Reading a nanobody interface on a DUF2325 protein

How does a binder cover a surface where aromatic and greasy side chains sit among charged ones? That is the problem at this site on a DUF2325 domain-containing protein from Bacillaceae, whose helices and loops mix tryptophan, tyrosine and methionine with arginine, lysine and glutamate.

Target sequence: MKTVLIVGGRRNKSFEKKGHEKQFRIMHHPAHVKQKKSKKYFESMIKQSDCIILYTDACSHQNMWDIRELSKSHQKPIVYPKGTGTSQALQLAREALEKKQIC

Starting nanobody: QVQLVESGGGLVQAGGSLRLSCAASGFTSSIEYTWWYRQAPGKEREWVAAITPRNGKTWYADSVKGRFTISRDNAKNTVYLQMNSLKPEDTAVYYCNVLGSVGPGYAYEYWGQGTQVTVSA

Here is the predicted structure of the unmutated complex.
């Protein structure tokens, strides 16, 4: 079972329900933390995940950049949905995980 | 189809200036974020500068702060990196990296092929 980390956006049961339907474990972080401890905490969550869904409009530029760089250094695929649709975001995650497996 | 074309690299003496361009095409909406990265021979790629989509806020790595300026011309869909007071340590291949959209539903990261900057002592 693959774990998908969602950074930003509103936590809602739709992610958990639709994630379960796609056989994903869902982790969520609201992305509004400003302290240095948040970077180390992001790293821990990124290491525990297989794919990151990042809502860039819902996080500070600093947090967005930190998450991008941490995801790259731990070789975790990251996707950037434009809207709030949970099915679409999870589909992007599935596609990203499939591309990593091929490559 | 998305294309990113970097240009403006070359050979310049220390203390000189160059302006790099990253021209983008094929996106369906405005470019969200643009980054410049560089990679020197035998080193890992490093971040240099960033510009945000809405208000054009800019950020710089400490090593280039005060010498490099990132800017955007939305009419040309082009991002620039003005590099002043160049040092031999700035020698690298410079890449633009864009977060942008080609369809409804998501943004994706795109990279240019890079442009060489060489700064002689």
């Amino acid at each position: 079972m693959k774990t998908v980390l969602i950074v930003g956006g509103r936590r809602n049961k739709s992610f958990e329900k639709k994630g379960h339907e796609k056989q994903f474990r869902i982790m969520h972080h609201p992305a509004h933390v400003k302290q240095k401890k948040s970077k180390k905490y992001f790293e821990s969550m990124i290491k525990q995940s297989d794919c990151i869904i990042l809502y860039t409009d819902a996080c500070s530029h600093q947090n967005m950049w930190d998450i991008r760089e941490l995801s790259k250094s731990h070789q975790k695929p990251i996707v950037y949905p434009k809207g709030t649709g949970t099915s679409q975001a999870l589909q992007l995650a599935r596609e990203a995980l499939e591309k990593k497996q091929i490559c | 189809q998305v294309q990113l074309v970097e240009s403006g690299g070359g050979l310049v003496q220390a203390g000189g200036s160059l302006r790099l361009s990253c021209a983008a095409s094929g996106f369906t909406s405005s470019i969200e974020y643009t980054w410049w990265y560089r990679q020197a021979p035998g080193k890992e790629r490093e971040w240099v500068a960033a510009i945000t989509p809405r208000n054009g806020k800019t950020w710089y790595a400490d090593s280039v702060k005060g010498r490099f300026t990132i800017s955007r011309d939305n009419a040309k869909n082009t991002v620039y990196l003005q590099m002043n007071s160049l040092k031999p340590e700035d020698t690298a291949v410079y890449y633009c990296n864009v977060l942008g959209s080609v369809g409804p539903g998501y943004a994706y990261e795109y990279w240019g092929q890079g442009t060489q900057v060489t700064v002689s002592a």

All structures and binding changes here come from a computer model's assessment of each complex, and none is measured. Numbering runs sequentially along each chain, without an antibody scheme. Mutations are always in the binder, and each mutant is built from and compared with the reference, the best design so far.

1. Is complex formation favoured or disfavoured by Y to M at position 33, N to D at 97 and L to S at 99? In CDR1, Y33 hydrogen-bonds to target H61 and touches M64; in CDR3, N97 bonds to target R68 and L99 rests against target Y80. Prediction: disfavoured. The model cannot place the mutant reliably, perhaps because several interactions are disturbed together.

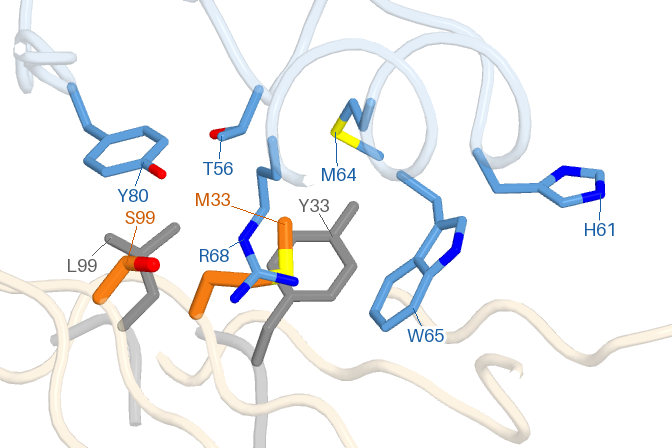
Y to M at 33 and L to S at 99 near target H61, M64 and Y80, with old side chains gray, new ones orange and target residues blue. The close-ups each come from a single predicted structure, whose polar contacts are dashed; the text counts only contacts that most of the models share.

2. What happens to target engagement with W to E at position 35 and A to V at 107? W35 in CDR1 lies against target M64, W65 and R68, while A107 in CDR3 pairs backbones with target Y80. Prediction: probably weaker engagement. No dependable arrangement emerges. Losing the broad indole ring is a plausible cause, though valine may contribute.

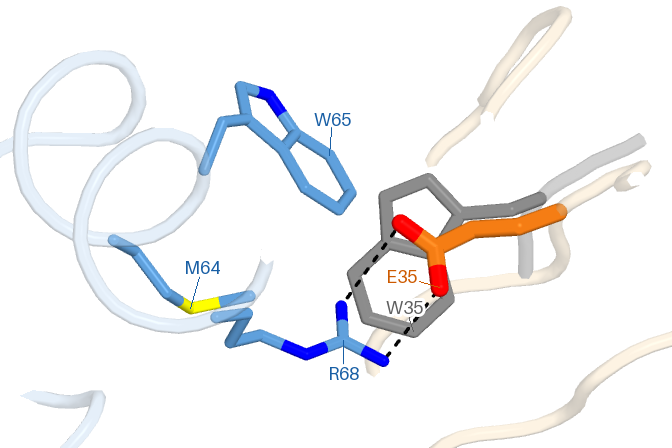
W to E at 35, with target M64, W65 and R68.

3. Suppose the mutations are A to G at position 50, G to D at 103 and E to L at 109. A50 in CDR2 touches target W65, G103 has no regular partner, and E109 in CDR3 salt-bridges target R68 and K72 and bonds to Y80. Is this an upgrade? Prediction: no, a downgrade. Placement becomes uncertain, possibly because leucine cannot replace glutamate's charge pairing.

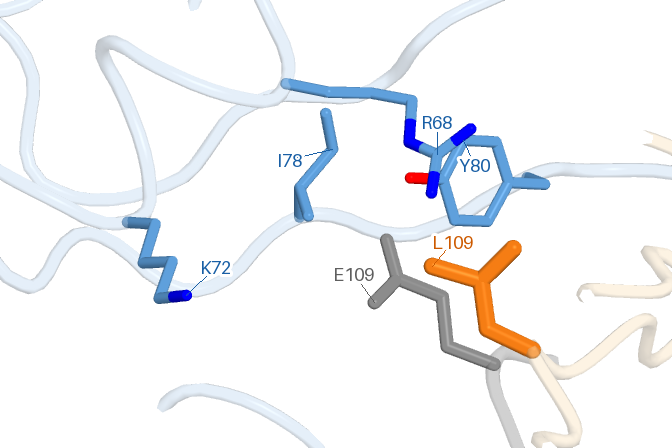
E to L at 109, with target R68, K72 and Y80.

4. Do E to N at position 32, W to L at 35 and A to K at 107 favour the complex? E32 grazes target T56 and K82, W35 covers target M64, W65 and R68, and A107 holds the backbone of target Y80. Prediction: disfavoured. The model settles on no clear binding mode. Leucine may cover too little, or target K82 may repel the lysine.

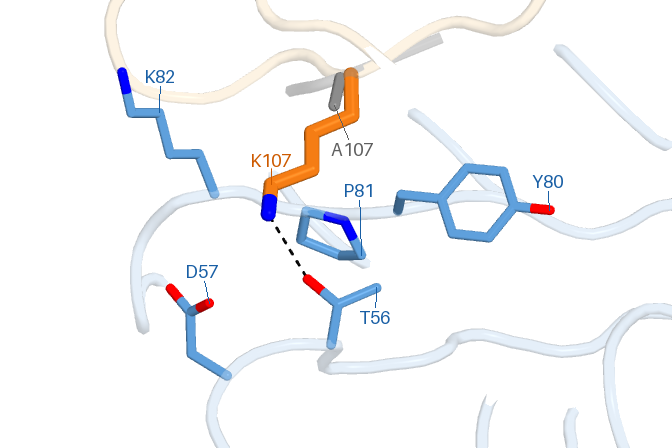
A to K at 107, with target Y80, P81 and K82.

5. How does engagement respond to Y to E at position 33, A to P at 50 and G to D at 105? Y33 meets target H61 and M64, A50 meets target W65, and G105 in CDR3 pairs backbones with target K82. Prediction: probably weaker engagement. Without a trustworthy structure the cause stays open, but ring loss and a strand-distorting proline are candidates.

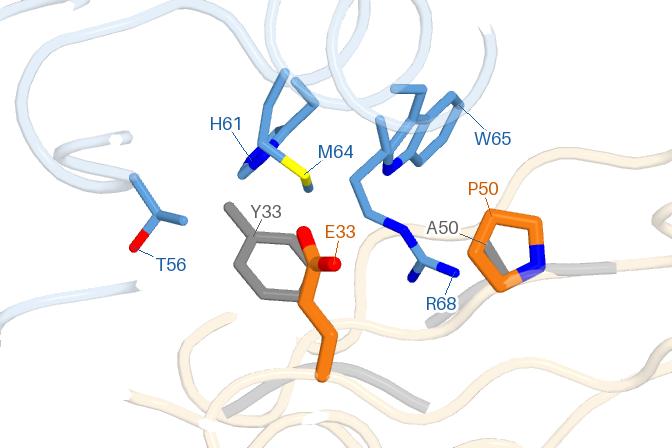
Y to E at 33 and A to P at 50, overlaid on the reference pose near target H61, M64 and W65.

6. Would T to D at position 52 and S to Q at 101 be an upgrade? T52 in CDR2 leans on target H61, and S101 in CDR3 brushes target K82. Prediction: no, more of a wash. Q101 still only brushes that lysine, while D52, W35 and Y37 lose contacts with target H61, W65 and R68, respectively. The threonine contact appears dispensable.

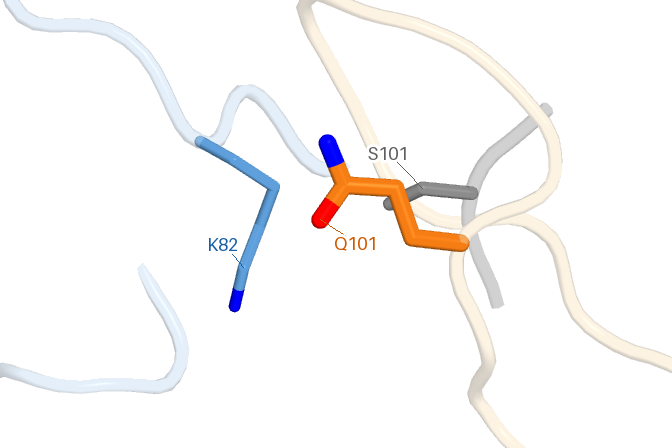
S to Q at 101, with target K82.

7. Is the complex favoured by L to F at position 99 and Y to K at 106? These CDR3 residues sit against target Y80 and L92, respectively. Prediction: disfavoured. No convincing complex is found. Phenylalanine may crowd its neighbours, or lysine may suit the greasy leucine poorly.

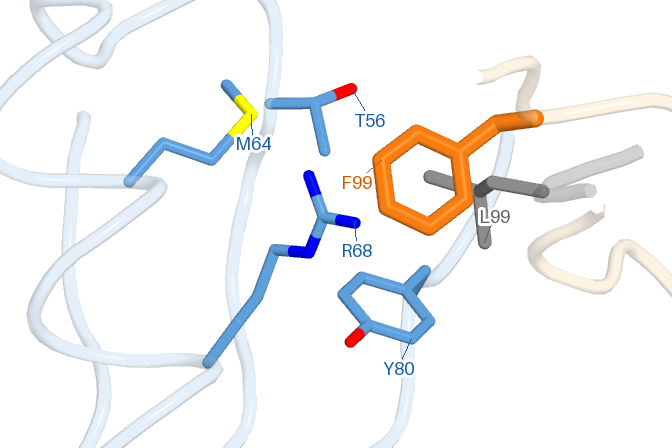
L to F at 99, with target M64, R68 and Y80.

8. What do G to M at position 105 and A to D at 107 do to engagement? The original residues make backbone hydrogen bonds to target K82 and Y80. Prediction: probably no change. Both bonds survive, M105 reaches target Q88, and D107 salt-bridges target K82. Binder E109 lets go of target Y80, which may offset these gains.

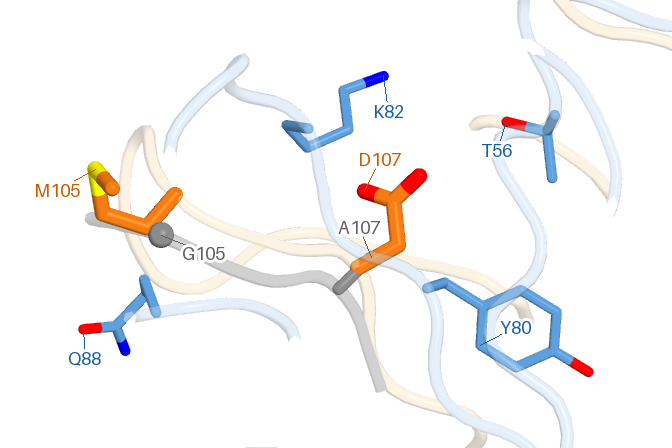
G to M at 105 and A to D at 107, with target Y80, K82 and Q88.

9. Suppose S to G at position 30 joins T to D at 52. S30 in CDR1 has no lasting contact, and T52 touches target H61. Is that an upgrade? Prediction: no, a wash. Neither new residue holds the target, again suggesting that the threonine matters little.

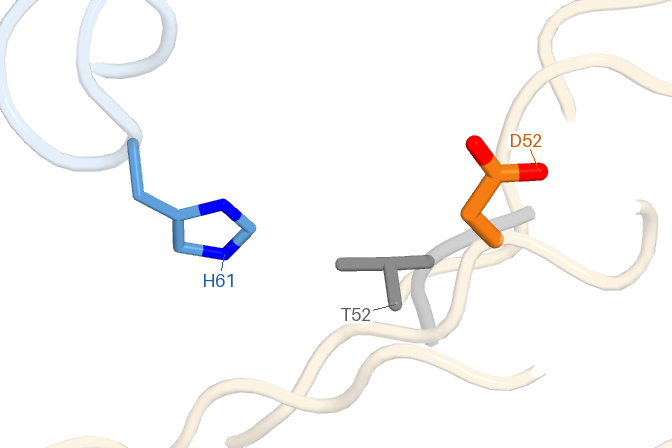
T to D at 52, with target H61.

10. Do S to Q at position 101 and A to S at 107 favour or disfavour the complex? S101 skims target K82, and A107 pairs backbones with target Y80. Prediction: favoured, and this mutant becomes the reference. S107 keeps the backbone bond and now nestles against target K82, which Q101 only skims; binder W59 leaves target H61. A small polar side chain may fit well beside the lysine, although neither mutation is tested alone.

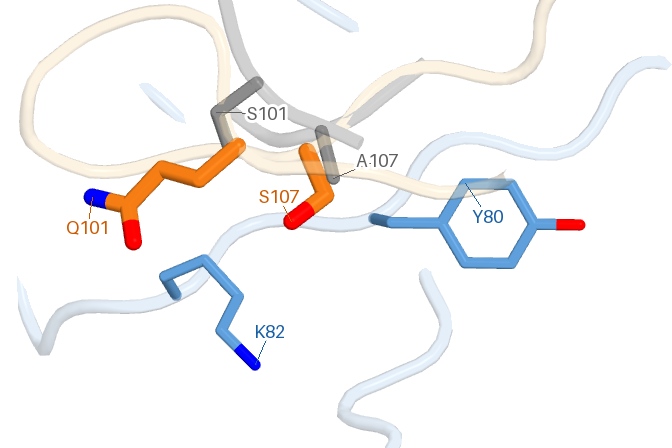
A to S at 107 and S to Q at 101, with target Y80 and K82.

11. What follows for engagement from N to Y at position 97, L to H at 99 and G to L at 105? The present partners are target R68, Y80 and the K82 backbone, in that order. Prediction: probably much weaker engagement. The binder has no reliable placement. Bulk at 97 or polarity at 99 could disrupt the fit, but the three effects cannot be separated.

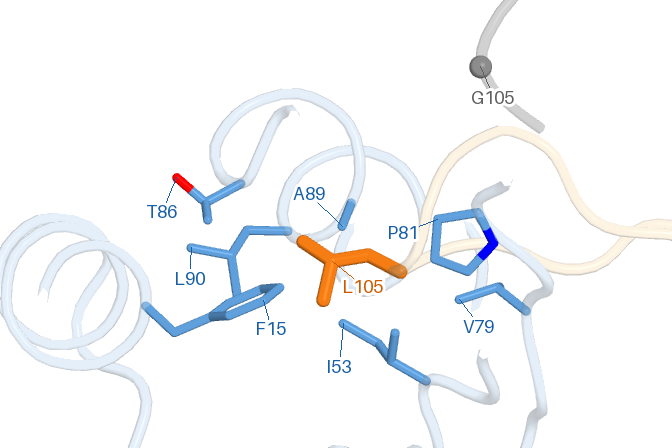
G to L at 105, overlaid on the reference pose near target P81, T86 and A89.

12. Would S to G at position 30 and V to I at 102, in CDR3, upgrade binding? Neither original residue consistently touches the target. Prediction: no, a wash. Binder Y33 gains contact with target W65, but the replacements remain unengaged, which probably explains the indifference.

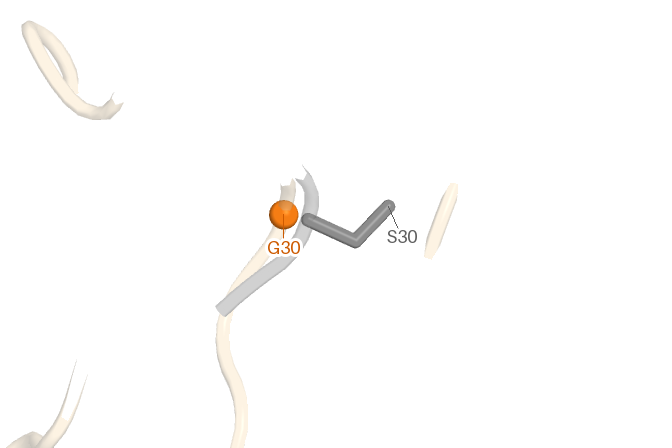
S to G at 30, with no target residue near enough to draw.

13. Is complex formation favoured by G to D at position 105 and Y to R at 108? G105 holds the backbone of target K82, and Y108, also in CDR3, hydrogen-bonds to target K99. Prediction: favoured, and both mutations enter the reference. D105 keeps the backbone bond and adds packing and a hydrogen bond with target Q88. R108 brings like charge near target K99, so aspartate seems the likelier contributor, though it is not isolated.

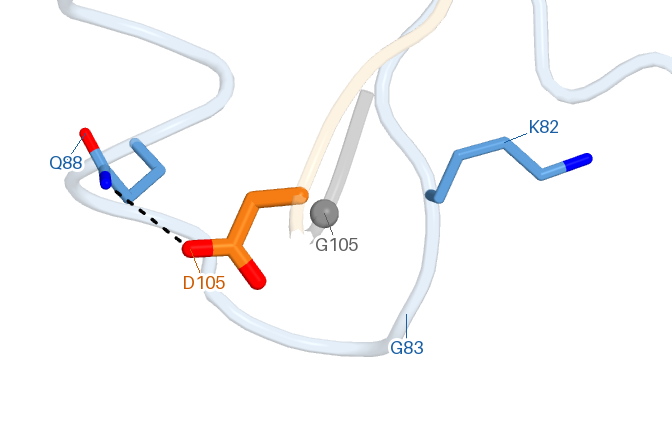
G to D at 105, with target K82, G83 and Q88.

14. How is engagement affected by W to S at position 59 and E to D at 109? W59 in CDR2 presses against target W65, and E109 engages target R68, K72 and Y80. Prediction: probably much weaker engagement. S59 hardly reaches the tryptophan, D109 keeps only the salt bridge to target R68, and binder R45 approaches the like-charged target K72. Both replacements seem too short, and either could dominate the loss.

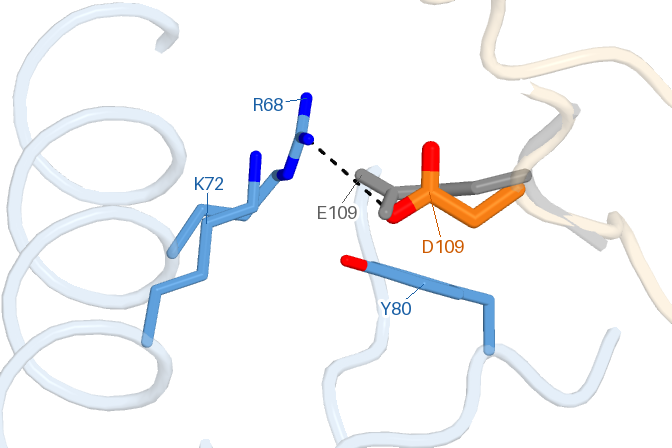
E to D at 109, with target R68, K72 and Y80.

15. Suppose the current reference receives S to G at position 30 and T to D at 52. S30 is free of the target, while T52 touches target H61. Is this an upgrade? Prediction: no, a wash. Neither replacement finds a steady partner. Binder W59 shifts from target W65 to H61, and binder Y33 and E109 shed some contact, apparently at little cost.

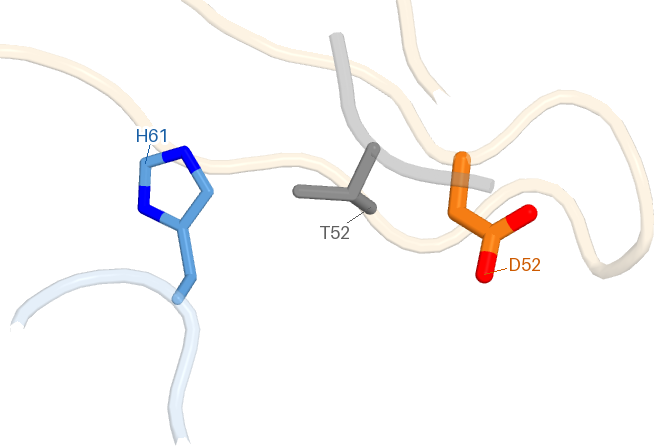
T to D at 52, beside target H61.

16. Do T to D at position 52, K to E at 57 and G to I at 100 favour the complex? T52 touches target H61, while K57 in CDR2 and G100 in CDR3 lack regular partners. Prediction: favoured, and all three join the reference. Of the new residues, only E57 even grazes the target, at H61. Binder W59 and W111 gain contact with target H61 and K72, while some contacts with target M64, D57 and Q88 lapse. These exchanges do not clearly explain the gain.

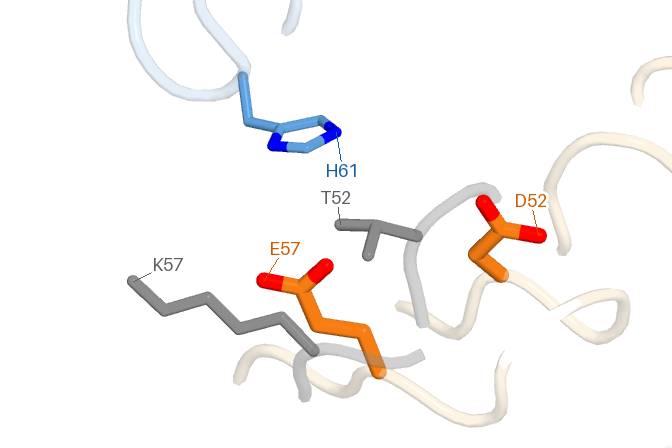
T to D at 52 and K to E at 57, with target H61.

17. What becomes of engagement after E to D at position 32, P to A at 53 and G to T at 103? E32 in CDR1 now salt-bridges target K82, and the other two loop residues have no stable contact. Prediction: probably no change. D32 keeps the bridge, so either acid seems adequate. Binder D105 regains its bond to target Q88, and binder R54 pairs with target D57 but nears the positive K82.

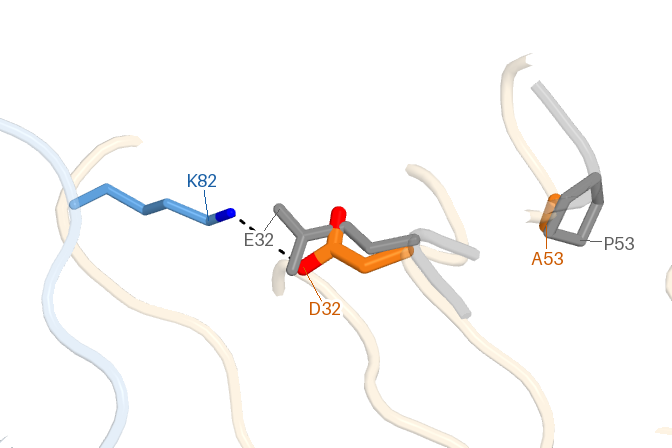
E to D at 32 and P to A at 53, with target K82.

18. Would E to D at position 32 and D to G at 105 be an upgrade? E32 pairs with target K82, while D105 holds that lysine's backbone and touches target Q88. Prediction: no, a downgrade. Both links to the lysine persist, but the Q88 contact disappears. Binder Y33, Y37 and A50 also lose interactions, while W35 and R54 gain some. Since mutant 17 tolerates D32, removing the side chain at 105 is the likelier cause.

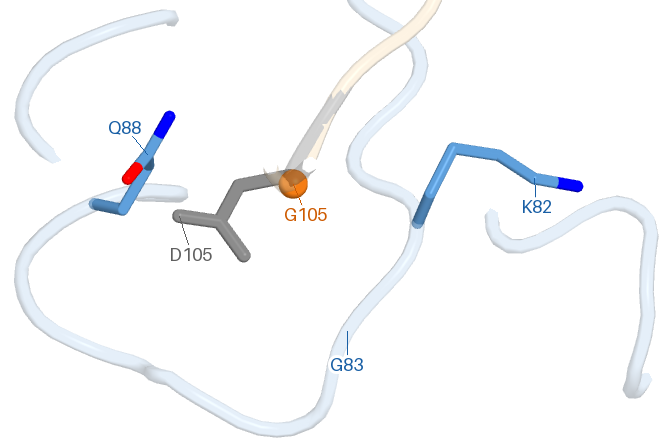
D to G at 105, with target K82, G83 and Q88.

The best design is mutant 16, which carries D52, E57, I100, Q101, D105, S107 and R108. It is predicted to bind far better than the start, with moderate confidence in the modelled interface.

Final sequence: QVQLVESGGGLVQAGGSLRLSCAASGFTSSIEYTWWYRQAPGKEREWVAAIDPRNGETWYADSVKGRFTISRDNAKNTVYLQMNSLKPEDTAVYYCNVLIQVGPDYSREYWGQGTQVTVSA

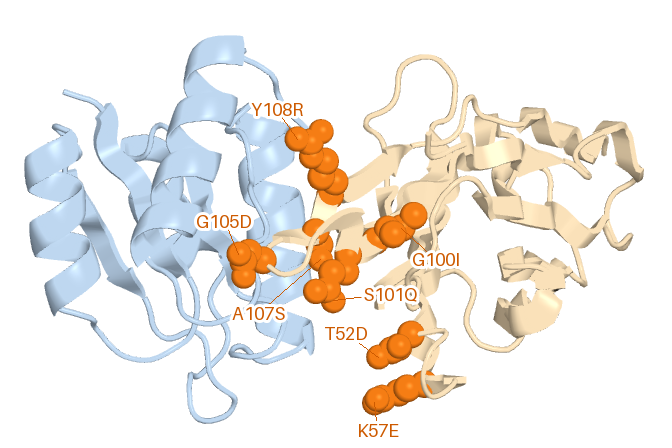
The whole final complex, with the target pale blue, the binder pale orange and side chains that differ from the start as orange spheres.

What does this target want? The predictions favour aromatic binder residues at 33, 35 and 59 over the helical patch around target H61, M64 and W65. Beside them, binder Y37 and N97 hydrogen-bond to target R68, and a glutamate at 109 spans target R68, K72 and Y80. Binder L99 and Y106 supply nonpolar surface for target Y80 and L92.

Along the target's Y80 to K82 loop, the predictions favour backbone pairing through binder positions 105 and 107, with aspartate at 105 reaching target Q88, serine at 107, and an acid at 32 facing target K82. Binder positions 30, 52, 53 and 102 appear tolerant. The changes to avoid, judged from combined mutations, are stripping the aromatic rings that cover the target, shortening or neutralising E109, and disturbing N97 and L99.